Editing a nanobody against an Hsp90 ATPase activator homolog

The starting design is a 114-residue nanobody set against a glutamate-rich face of its target, the Activator of Hsp90 ATPase homolog 1-like protein from Bacillales. All structures and binding outcomes here are computed predictions, not measurements.

Target sequence: MIYQLYFSVSGEYEKIDYWVPLMNYFLSQSDTIEIHCWNEEAVVVEETKSMLKGSFETITENNLTIFKGNKALNVVTHLLSNNVNIEGEIKWFSIFLSKNSTTIFHSEHWGMEFFAPNVNEKDIAFIKSVMPIETNFNQYK

Starting nanobody: DVQLQESGGGLVQAGGSLRLSCAASGSVLSFFRMGWWRQAPGKEREFVARISKGGSTLLADSVKGRFTISIDSAENTLALQMNRLKPEDTAVYYCFAKRDRLYWGQGTQVTVSS

Co-folded model of the target and the binder:
Amino acid sequence: MIYQLYFSVSGEYEKIDYWVPLMNYFLSQSDTIEIHCWNEEAVVVEETKSMLKGSFETITENNLTIFKGNKALNVVTHLLSNNVNIEGEIKWFSIFLSKNSTTIFHSEHWGMEFFAPNVNEKDIAFIKSVMPIETNFNQYK
Amino acid sequence: DVQLQESGGGLVQAGGSLRLSCAASGSVLSFFRMGWWRQAPGKEREFVARISKGGSTLLADSVKGRFTISIDSAENTLALQMNRLKPEDTAVYYCFAKRDRLYWGQGTQVTVSS
Repeated sequence: MIYQLYFSVSGEYEKIDYWVPLMNYFLSQSDTIEIHCWNEEAVVVEETKSMLKGSFETITENNLTIFKGNKALNVVTHLLSNNVNIEGEIKWFSIFLSKNSTTIFHSEHWGMEFFAPNVNEKDIAFIKSVMPIETNFNQYK
Repeated sequence: DVQLQESGGGLVQAGGSLRLSCAASGSVLSFFRMGWWRQAPGKEREFVARISKGGSTLLADSVKGRFTISIDSAENTLALQMNRLKPEDTAVYYCFAKRDRLYWGQGTQVTVSS
């Protein structure tokens, strides 16, 4: 059985130790990465641009800087190992993962909201095993 | 459509105190994070402090023990109490708030003379 799963943590929840395991799980299934940063987060925009070294297409739109490109080991390594800003938050407003132009997973609102459009019961069990007990889940067929 | 307005900046002698305020259009309790960054002439913007909606605070090492961040829900403001000011604290101080996106104020100048 395949489901659409939306899930989130409250804004009062301050731990982010779920984010790396969660992203690693879905990064392994993806071929394309899209990173969204608000232009007002200039430090994050410049850090991300420097890390990508021009390997991603860059678009500015609706006050966002959007980086899109093929999954590469250096990008995956950076996302999984250097993902927290000096304020203690996940750096990126949104990260969209896809395979063959099909959505795999979204991390949104600096890692507080998530969307998985095509998950089976094994995927859902994994997600629930890494997410805090307070997580809000909405599951649809 | 969120607007942030800083106030309370000015000139102060080293060792003195200032209290910065940031007023928000709408409720300060609607943001999951609020805080302050600063920028000295010729330098990159530097994190100062932030407070979460749950009340937990984080301060940069350079200001720990001297600065205090708080929300005054009755006044609908974010505050930064700055004590034992040093010339190195001279900067434009910017308020920020996070909700659906990141919002910045226009900045207020703090100048600490020796």

Numbering runs sequentially along each chain rather than by an antibody scheme. The nanobody's CDR1 lies against the target's Gly11, Glu89, Trp110 and Met112, while CDR2 reaches Glu12, Glu14 and Glu87, and CDR3 meets Trp38, Glu40, Glu41, Glu87 and Trp110. Framework residues Trp37 and Phe47 cover the target's Ile86 and Glu87. Every edit is made in the nanobody, and each trial is compared with the parent sequence, the best design up to that point.

1. Do p.Arg33Gln, p.Ser52Thr and p.Arg101Lys together cost us anything in binding? Yes, predicted binding falls, so the parent sequence stays. In CDR1, Arg33 forms a salt bridge with the target's Glu89 and a hydrogen bond to its Gly11 backbone, and neutral Gln keeps neither. In CDR2, Thr52 loses serine's hydrogen bond to target Glu14, and in CDR3, Lys101 loses arginine's salt bridge to target Glu40. Weaker pairing with an acidic surface is a plausible cause, though no single edit can be blamed.

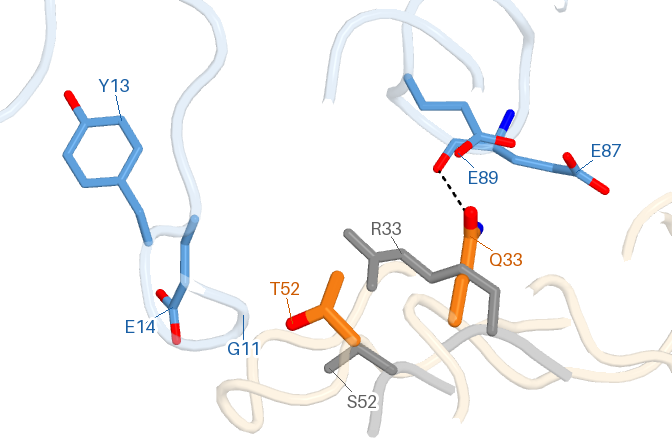
The p.Arg33Gln and p.Ser52Thr edits near target Gly11, Glu14 and Glu89, with old side chains gray, new ones orange and target residues blue. Dashes in these pictures mark polar contacts in a single prediction; only those that persist from model to model count as bonds in the text.

2. Is binding diminished in the variant with p.Arg33Lys, p.Lys53Arg and p.Arg101Gly? Yes, sharply in the model, and the edits are dropped. Lys33 preserves the salt bridge to target Glu89 but not the bond to the Gly11 backbone. In CDR2, Arg53 only grazes target Gly11, whereas lysine rests against Glu12. Gly101 has no side chain to lay against target Trp38 or pair with Glu40. Keeping the charge at 33 and 53 is evidently not enough for this combination.

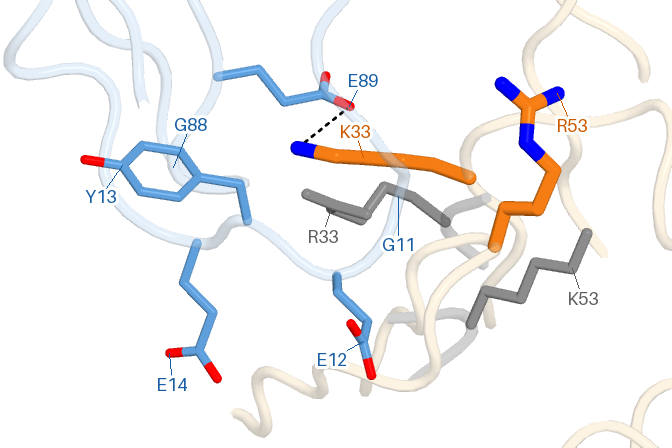
The p.Arg33Lys and p.Lys53Arg edits near target Gly11, Glu12 and Glu89.

3. What is the call on p.Ser52Thr alone: keep, cut or indifferent? Indifferent; predicted binding is about flat, and Ser52 stays. Threonine retains the hydroxyl and its hydrogen bond to target Glu14, adding some contact with the same residue. This suggests that the loss in trial 1 owes more to the other edits.

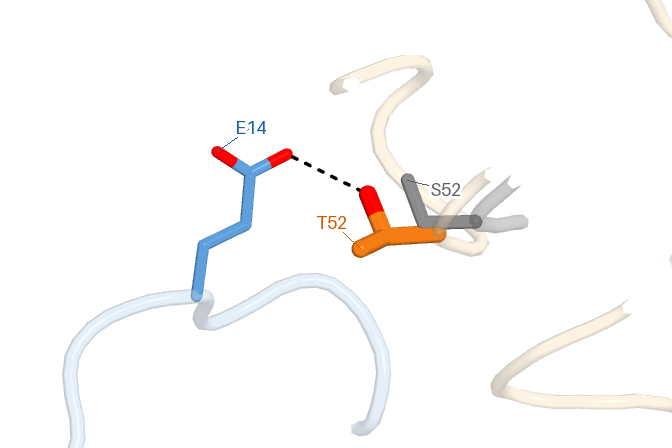
The p.Ser52Thr edit beside target Glu14.

4. Would p.Arg50Tyr make the binder better? Probably not; predicted binding is far worse, and Arg50 is retained. This CDR2 arginine hydrogen-bonds to the backbone of target Glu87. The variant cannot be placed reliably on the target, so tyrosine's contacts are unknown. A rigid, neutral ring may be a poor substitute for a flexible, positive side chain among glutamates.

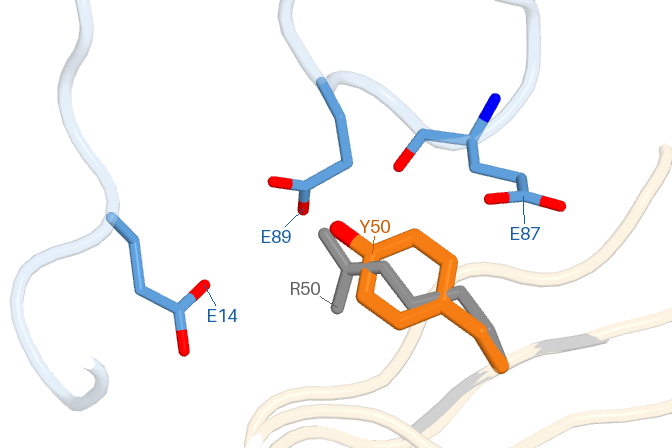
The p.Arg50Tyr variant laid onto the earlier design's pose, with target Glu14, Glu87 and Glu89.

5. Does p.Asp100Ile cost us anything? Yes, binding is expected to weaken, so the edit is discarded. At this CDR3 position, Asp and Ile alike only brush the target's Trp38, Phe93 and His109, and nanobody Lys98 even gains a salt bridge to target Glu89. The contacts do not explain the loss.

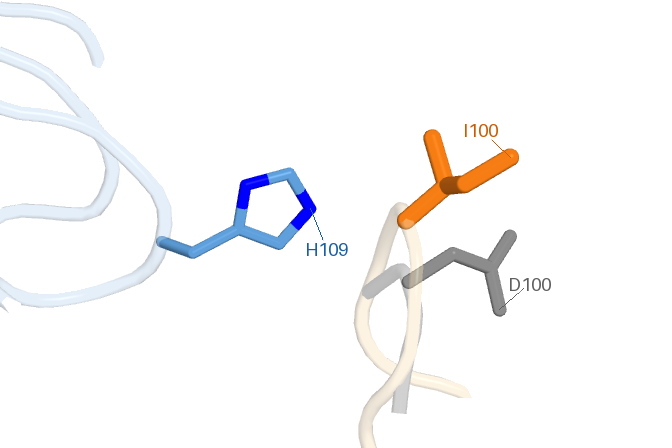
The p.Asp100Ile edit near target His109.

6. Is binding diminished in the p.Phe96Lys variant? No, it is predicted to improve, and this becomes the parent sequence. Phe96 in CDR3 sets a nonpolar ring against target Glu87, whereas Lys96 forms a salt bridge with it. Nearby, nanobody Lys98 gains a salt bridge to target Glu89 and Leu102 reaches target Trp110. Giving the carboxylate a positive partner probably accounts for the gain.

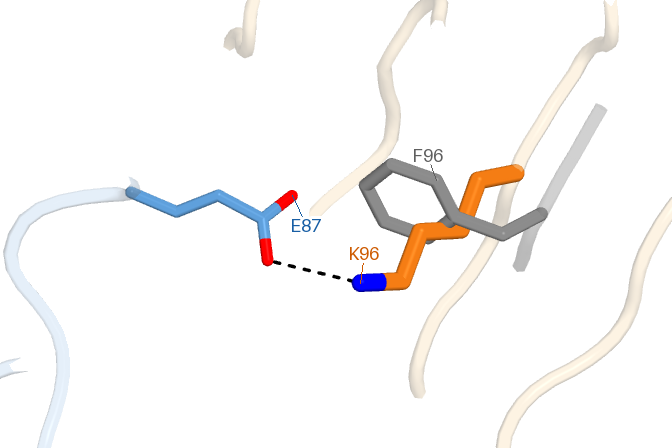
The p.Phe96Lys edit beside target Glu87.

7. Should we keep p.Lys98Thr, cut it or be indifferent? Cut it; modelled binding worsens. Threonine at this CDR3 position still touches target Trp110 but loses lysine's salt bridge to Glu89. Nanobody Arg33 also lets go of the target's Gly11 backbone. Lysine seems suited here because it combines a long carbon chain beside the ring with a charged tip for the acid.

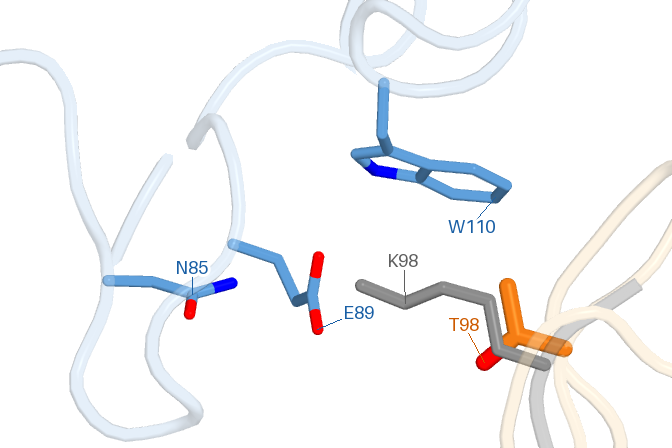
The p.Lys98Thr edit near target Glu89 and Trp110.

8. Would p.Leu102Arg improve the binder? Probably not; the prediction is far worse, and Leu102 remains. This CDR3 leucine nestles against the target's Glu40, Glu41 and Trp110. The arginine variant has no dependable modelled position, so the cause is uncertain. The site may need a compact nonpolar shape despite its acidic neighbours.

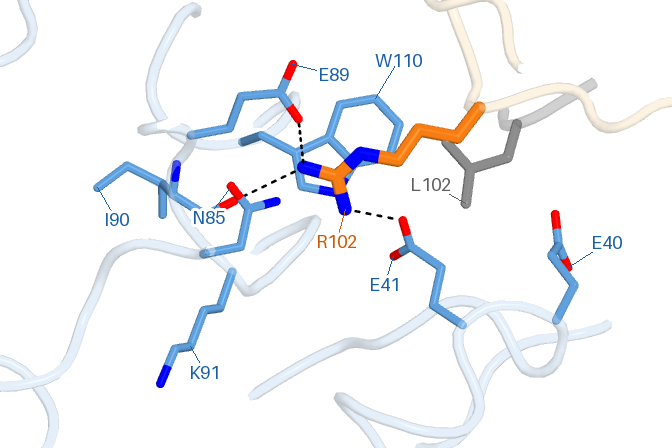
The p.Leu102Arg edit with target Glu40, Glu41, Glu89 and Trp110.

9. Does p.Ser56Leu cost us any binding? No, it gains predicted binding and is carried forward. Ser56 in CDR2 touches only target Glu14, while leucine spreads across Glu12, Tyr13 and Glu14. Nanobody Ser52 switches its hydrogen bond from target Glu14 to Glu12, and the Gly54 backbone bonds to Glu12 too. The larger side chain probably helps by covering more of this target loop.

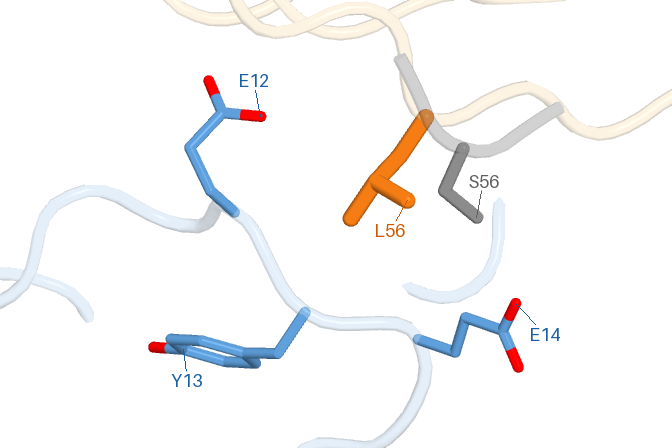
The p.Ser56Leu edit beside target Glu12, Tyr13 and Glu14.

10. Is binding diminished with p.Phe32Leu, p.Leu56His and p.Leu102Lys together? Yes, the model shows a decline, and none is adopted. In CDR1, Leu32 loses phenylalanine's contact with target Trp110 and Met112. His56 keeps Glu14 but leaves Glu12 and Tyr13. Lys102 forms salt bridges with target Glu41 and Glu89 while giving up Glu40. The new charge pairs apparently fail to repay the lost fit, though the edits cannot be judged separately here.

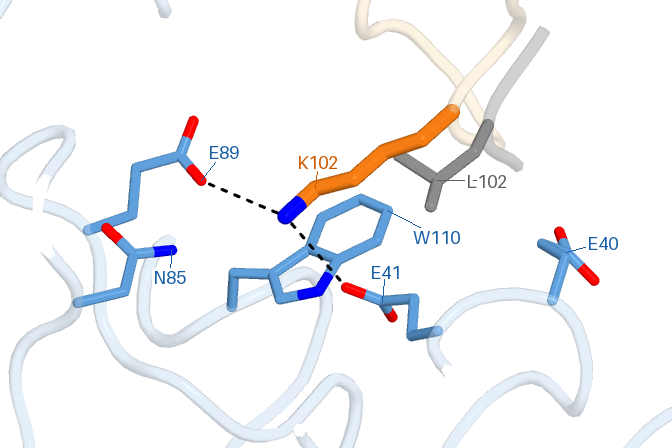
The p.Leu102Lys edit near target Glu40, Glu41, Glu89 and Trp110.

11. What is the call on p.Arg50Tyr, p.Ser52Pro and p.Leu102Val together? Cut; predicted binding is far worse. In the parent sequence, these positions hold the target's Glu87 backbone, Glu12, and the Glu40, Glu41 and Trp110 patch, respectively. The variant's placement is too uncertain to read new contacts. Proline lacks serine's hydroxyl and valine is shorter than leucine, but p.Arg50Tyr is very damaging alone in trial 4, so little can be concluded about either.

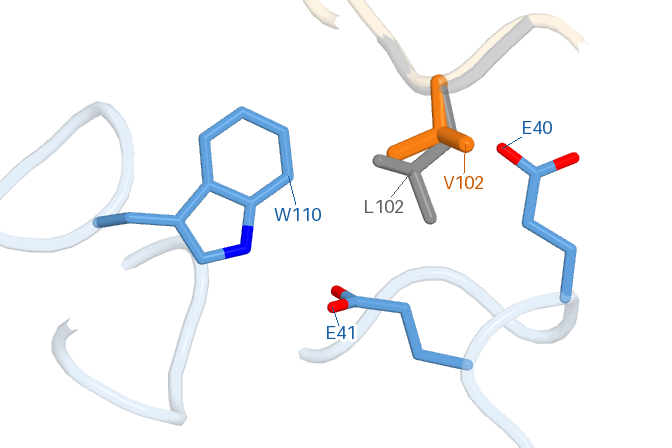
The p.Leu102Val edit with target Glu40, Glu41 and Trp110, the variant laid onto the earlier design's pose.

12. Would p.Phe32Tyr, p.Ser52Thr and p.Lys53Thr make the binder better? Probably, yes; predicted binding rises, and all three enter the parent sequence. Tyr32 keeps target Met112, trades Trp110 for His109 and hydrogen-bonds to Glu113. Thr52 bonds to the target's Glu12 backbone and touches Glu14. Where Lys53 bonds to Glu12 through its main chain, Thr53 bonds to the backbone of both Gly11 and Glu12. Nanobody Arg33 adds a bond to the target's Tyr13 backbone, and Arg50 a salt bridge to Glu14. Short hydroxyl side chains may let CDR2 sit closer to this loop, but the gain belongs to the set.

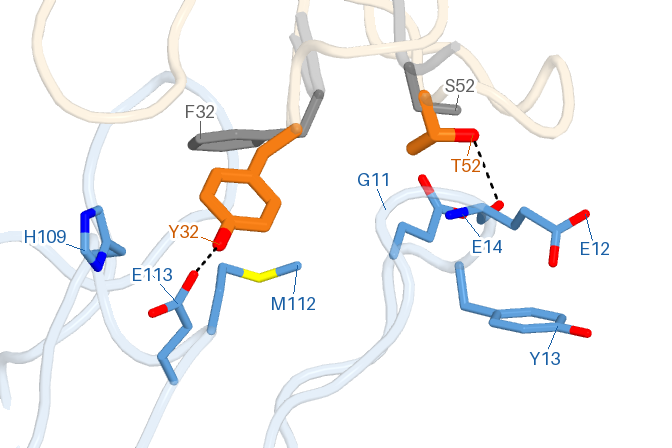
The p.Phe32Tyr and p.Ser52Thr edits with target Glu12, Glu14, His109, Met112 and Glu113.

13. Do p.Tyr32Val, p.Asp100Glu and p.Arg101Lys cost us anything? Yes, a great deal of predicted binding, so the parent sequence stands. Val32 touches target Gly11 but leaves His109, Met112 and Glu113, and nanobody Thr52 and Thr53 lose some of their backbone bonds to the target. Glu100 stays peripheral, and Lys101 meets target Trp38 as arginine does. The missing ring is the most visible suspect, although it is not tested alone.

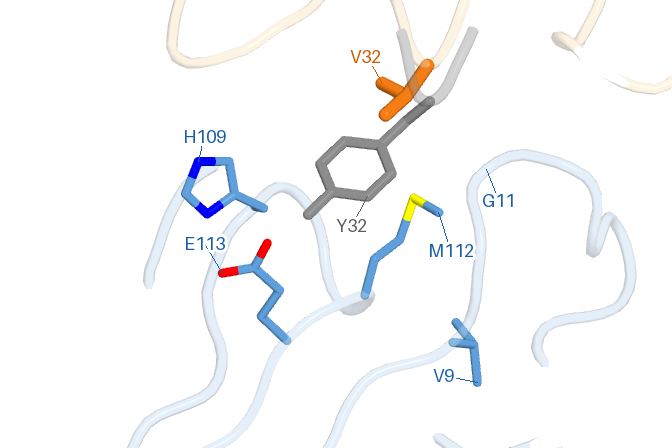
The p.Tyr32Val edit near target Gly11, His109, Met112 and Glu113.

14. Is binding diminished in the p.Tyr32Phe variant? No, it is predicted to be about the same, and Tyr32 stays. Phenylalanine gives up target His109 and the hydrogen bond to Glu113, but keeps Met112 and regains Trp110. The hydroxyl thus looks dispensable, which points to the CDR2 threonines as the likelier source of the gain in trial 12.

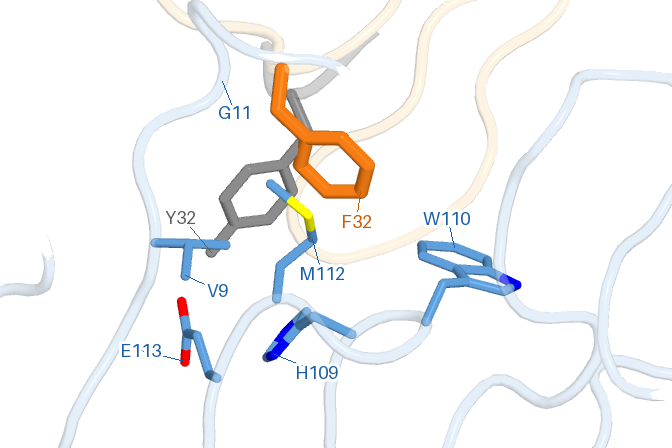
The p.Tyr32Phe edit near target His109, Trp110, Met112 and Glu113.

15. What is the call on p.Leu102Lys alone: keep, cut or indifferent? Cut; computed binding drops steeply. Lysine again forms salt bridges with target Glu41 and Glu89 and still touches Trp110, but it loses leucine's contact with Glu40. Nanobody Arg101 gains a salt bridge to target Glu40, while Lys98 loses its own to Glu87. As with arginine in trial 8, a long, charged side chain may fit poorly here or crowd the neighbouring positive charges.

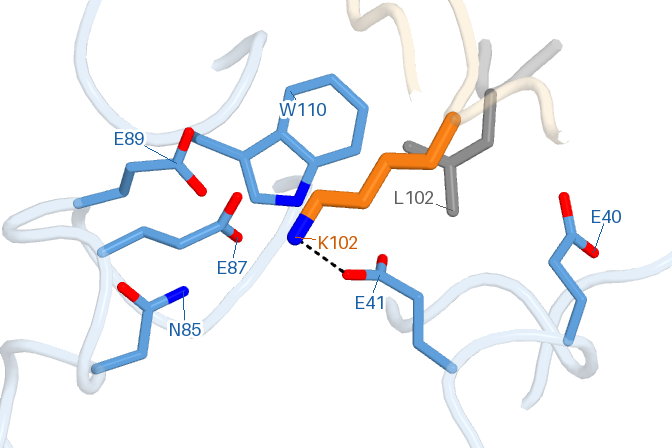
The p.Leu102Lys edit near target Glu40, Glu41, Glu87, Glu89 and Trp110.

The best design is the one from trial 12, carrying p.Phe32Tyr, p.Ser52Thr, p.Lys53Thr, p.Ser56Leu and p.Phe96Lys. It is predicted to bind far better than the start, with a confidently modelled interface.

Final nanobody: DVQLQESGGGLVQAGGSLRLSCAASGSVLSFYRMGWWRQAPGKEREFVARITTGGLTLLADSVKGRFTISIDSAENTLALQMNRLKPEDTAVYYCKAKRDRLYWGQGTQVTVSS

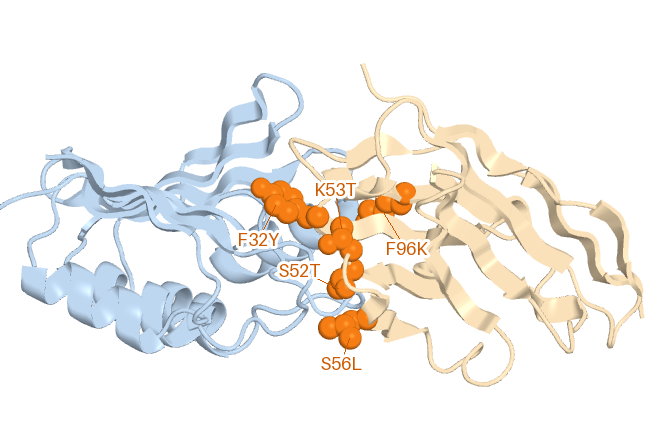
The whole final complex, with the target pale blue, the nanobody pale orange and the side chains that differ from the start as orange spheres.

For this target, the predictions favor positive charge at particular places. Nanobody Lys96 and Lys98 pair with target Glu87, while Arg33, Arg50 and Lys98 pair with Glu89, beside the framework contacts of Trp37 and Phe47. Single edits support Arg50, Lys96 and Lys98, whereas the case for Arg33 and Arg101 rests on combined edits.

Along the target loop from Gly11 to Glu14, the predictions favor leucine at nanobody position 56 and small hydroxyl side chains at 52 and 53. They also favor an aromatic ring, Phe or Tyr, at 32 against target Met112, and leucine at 102 against Glu40, Glu41 and Trp110. They argue against tyrosine at 50, threonine at 98, isoleucine at 100 and, less certainly, a smaller aliphatic side chain at 32. They also argue strongly against lysine or arginine at 102: even on this acidic face, an added salt bridge need not improve predicted binding.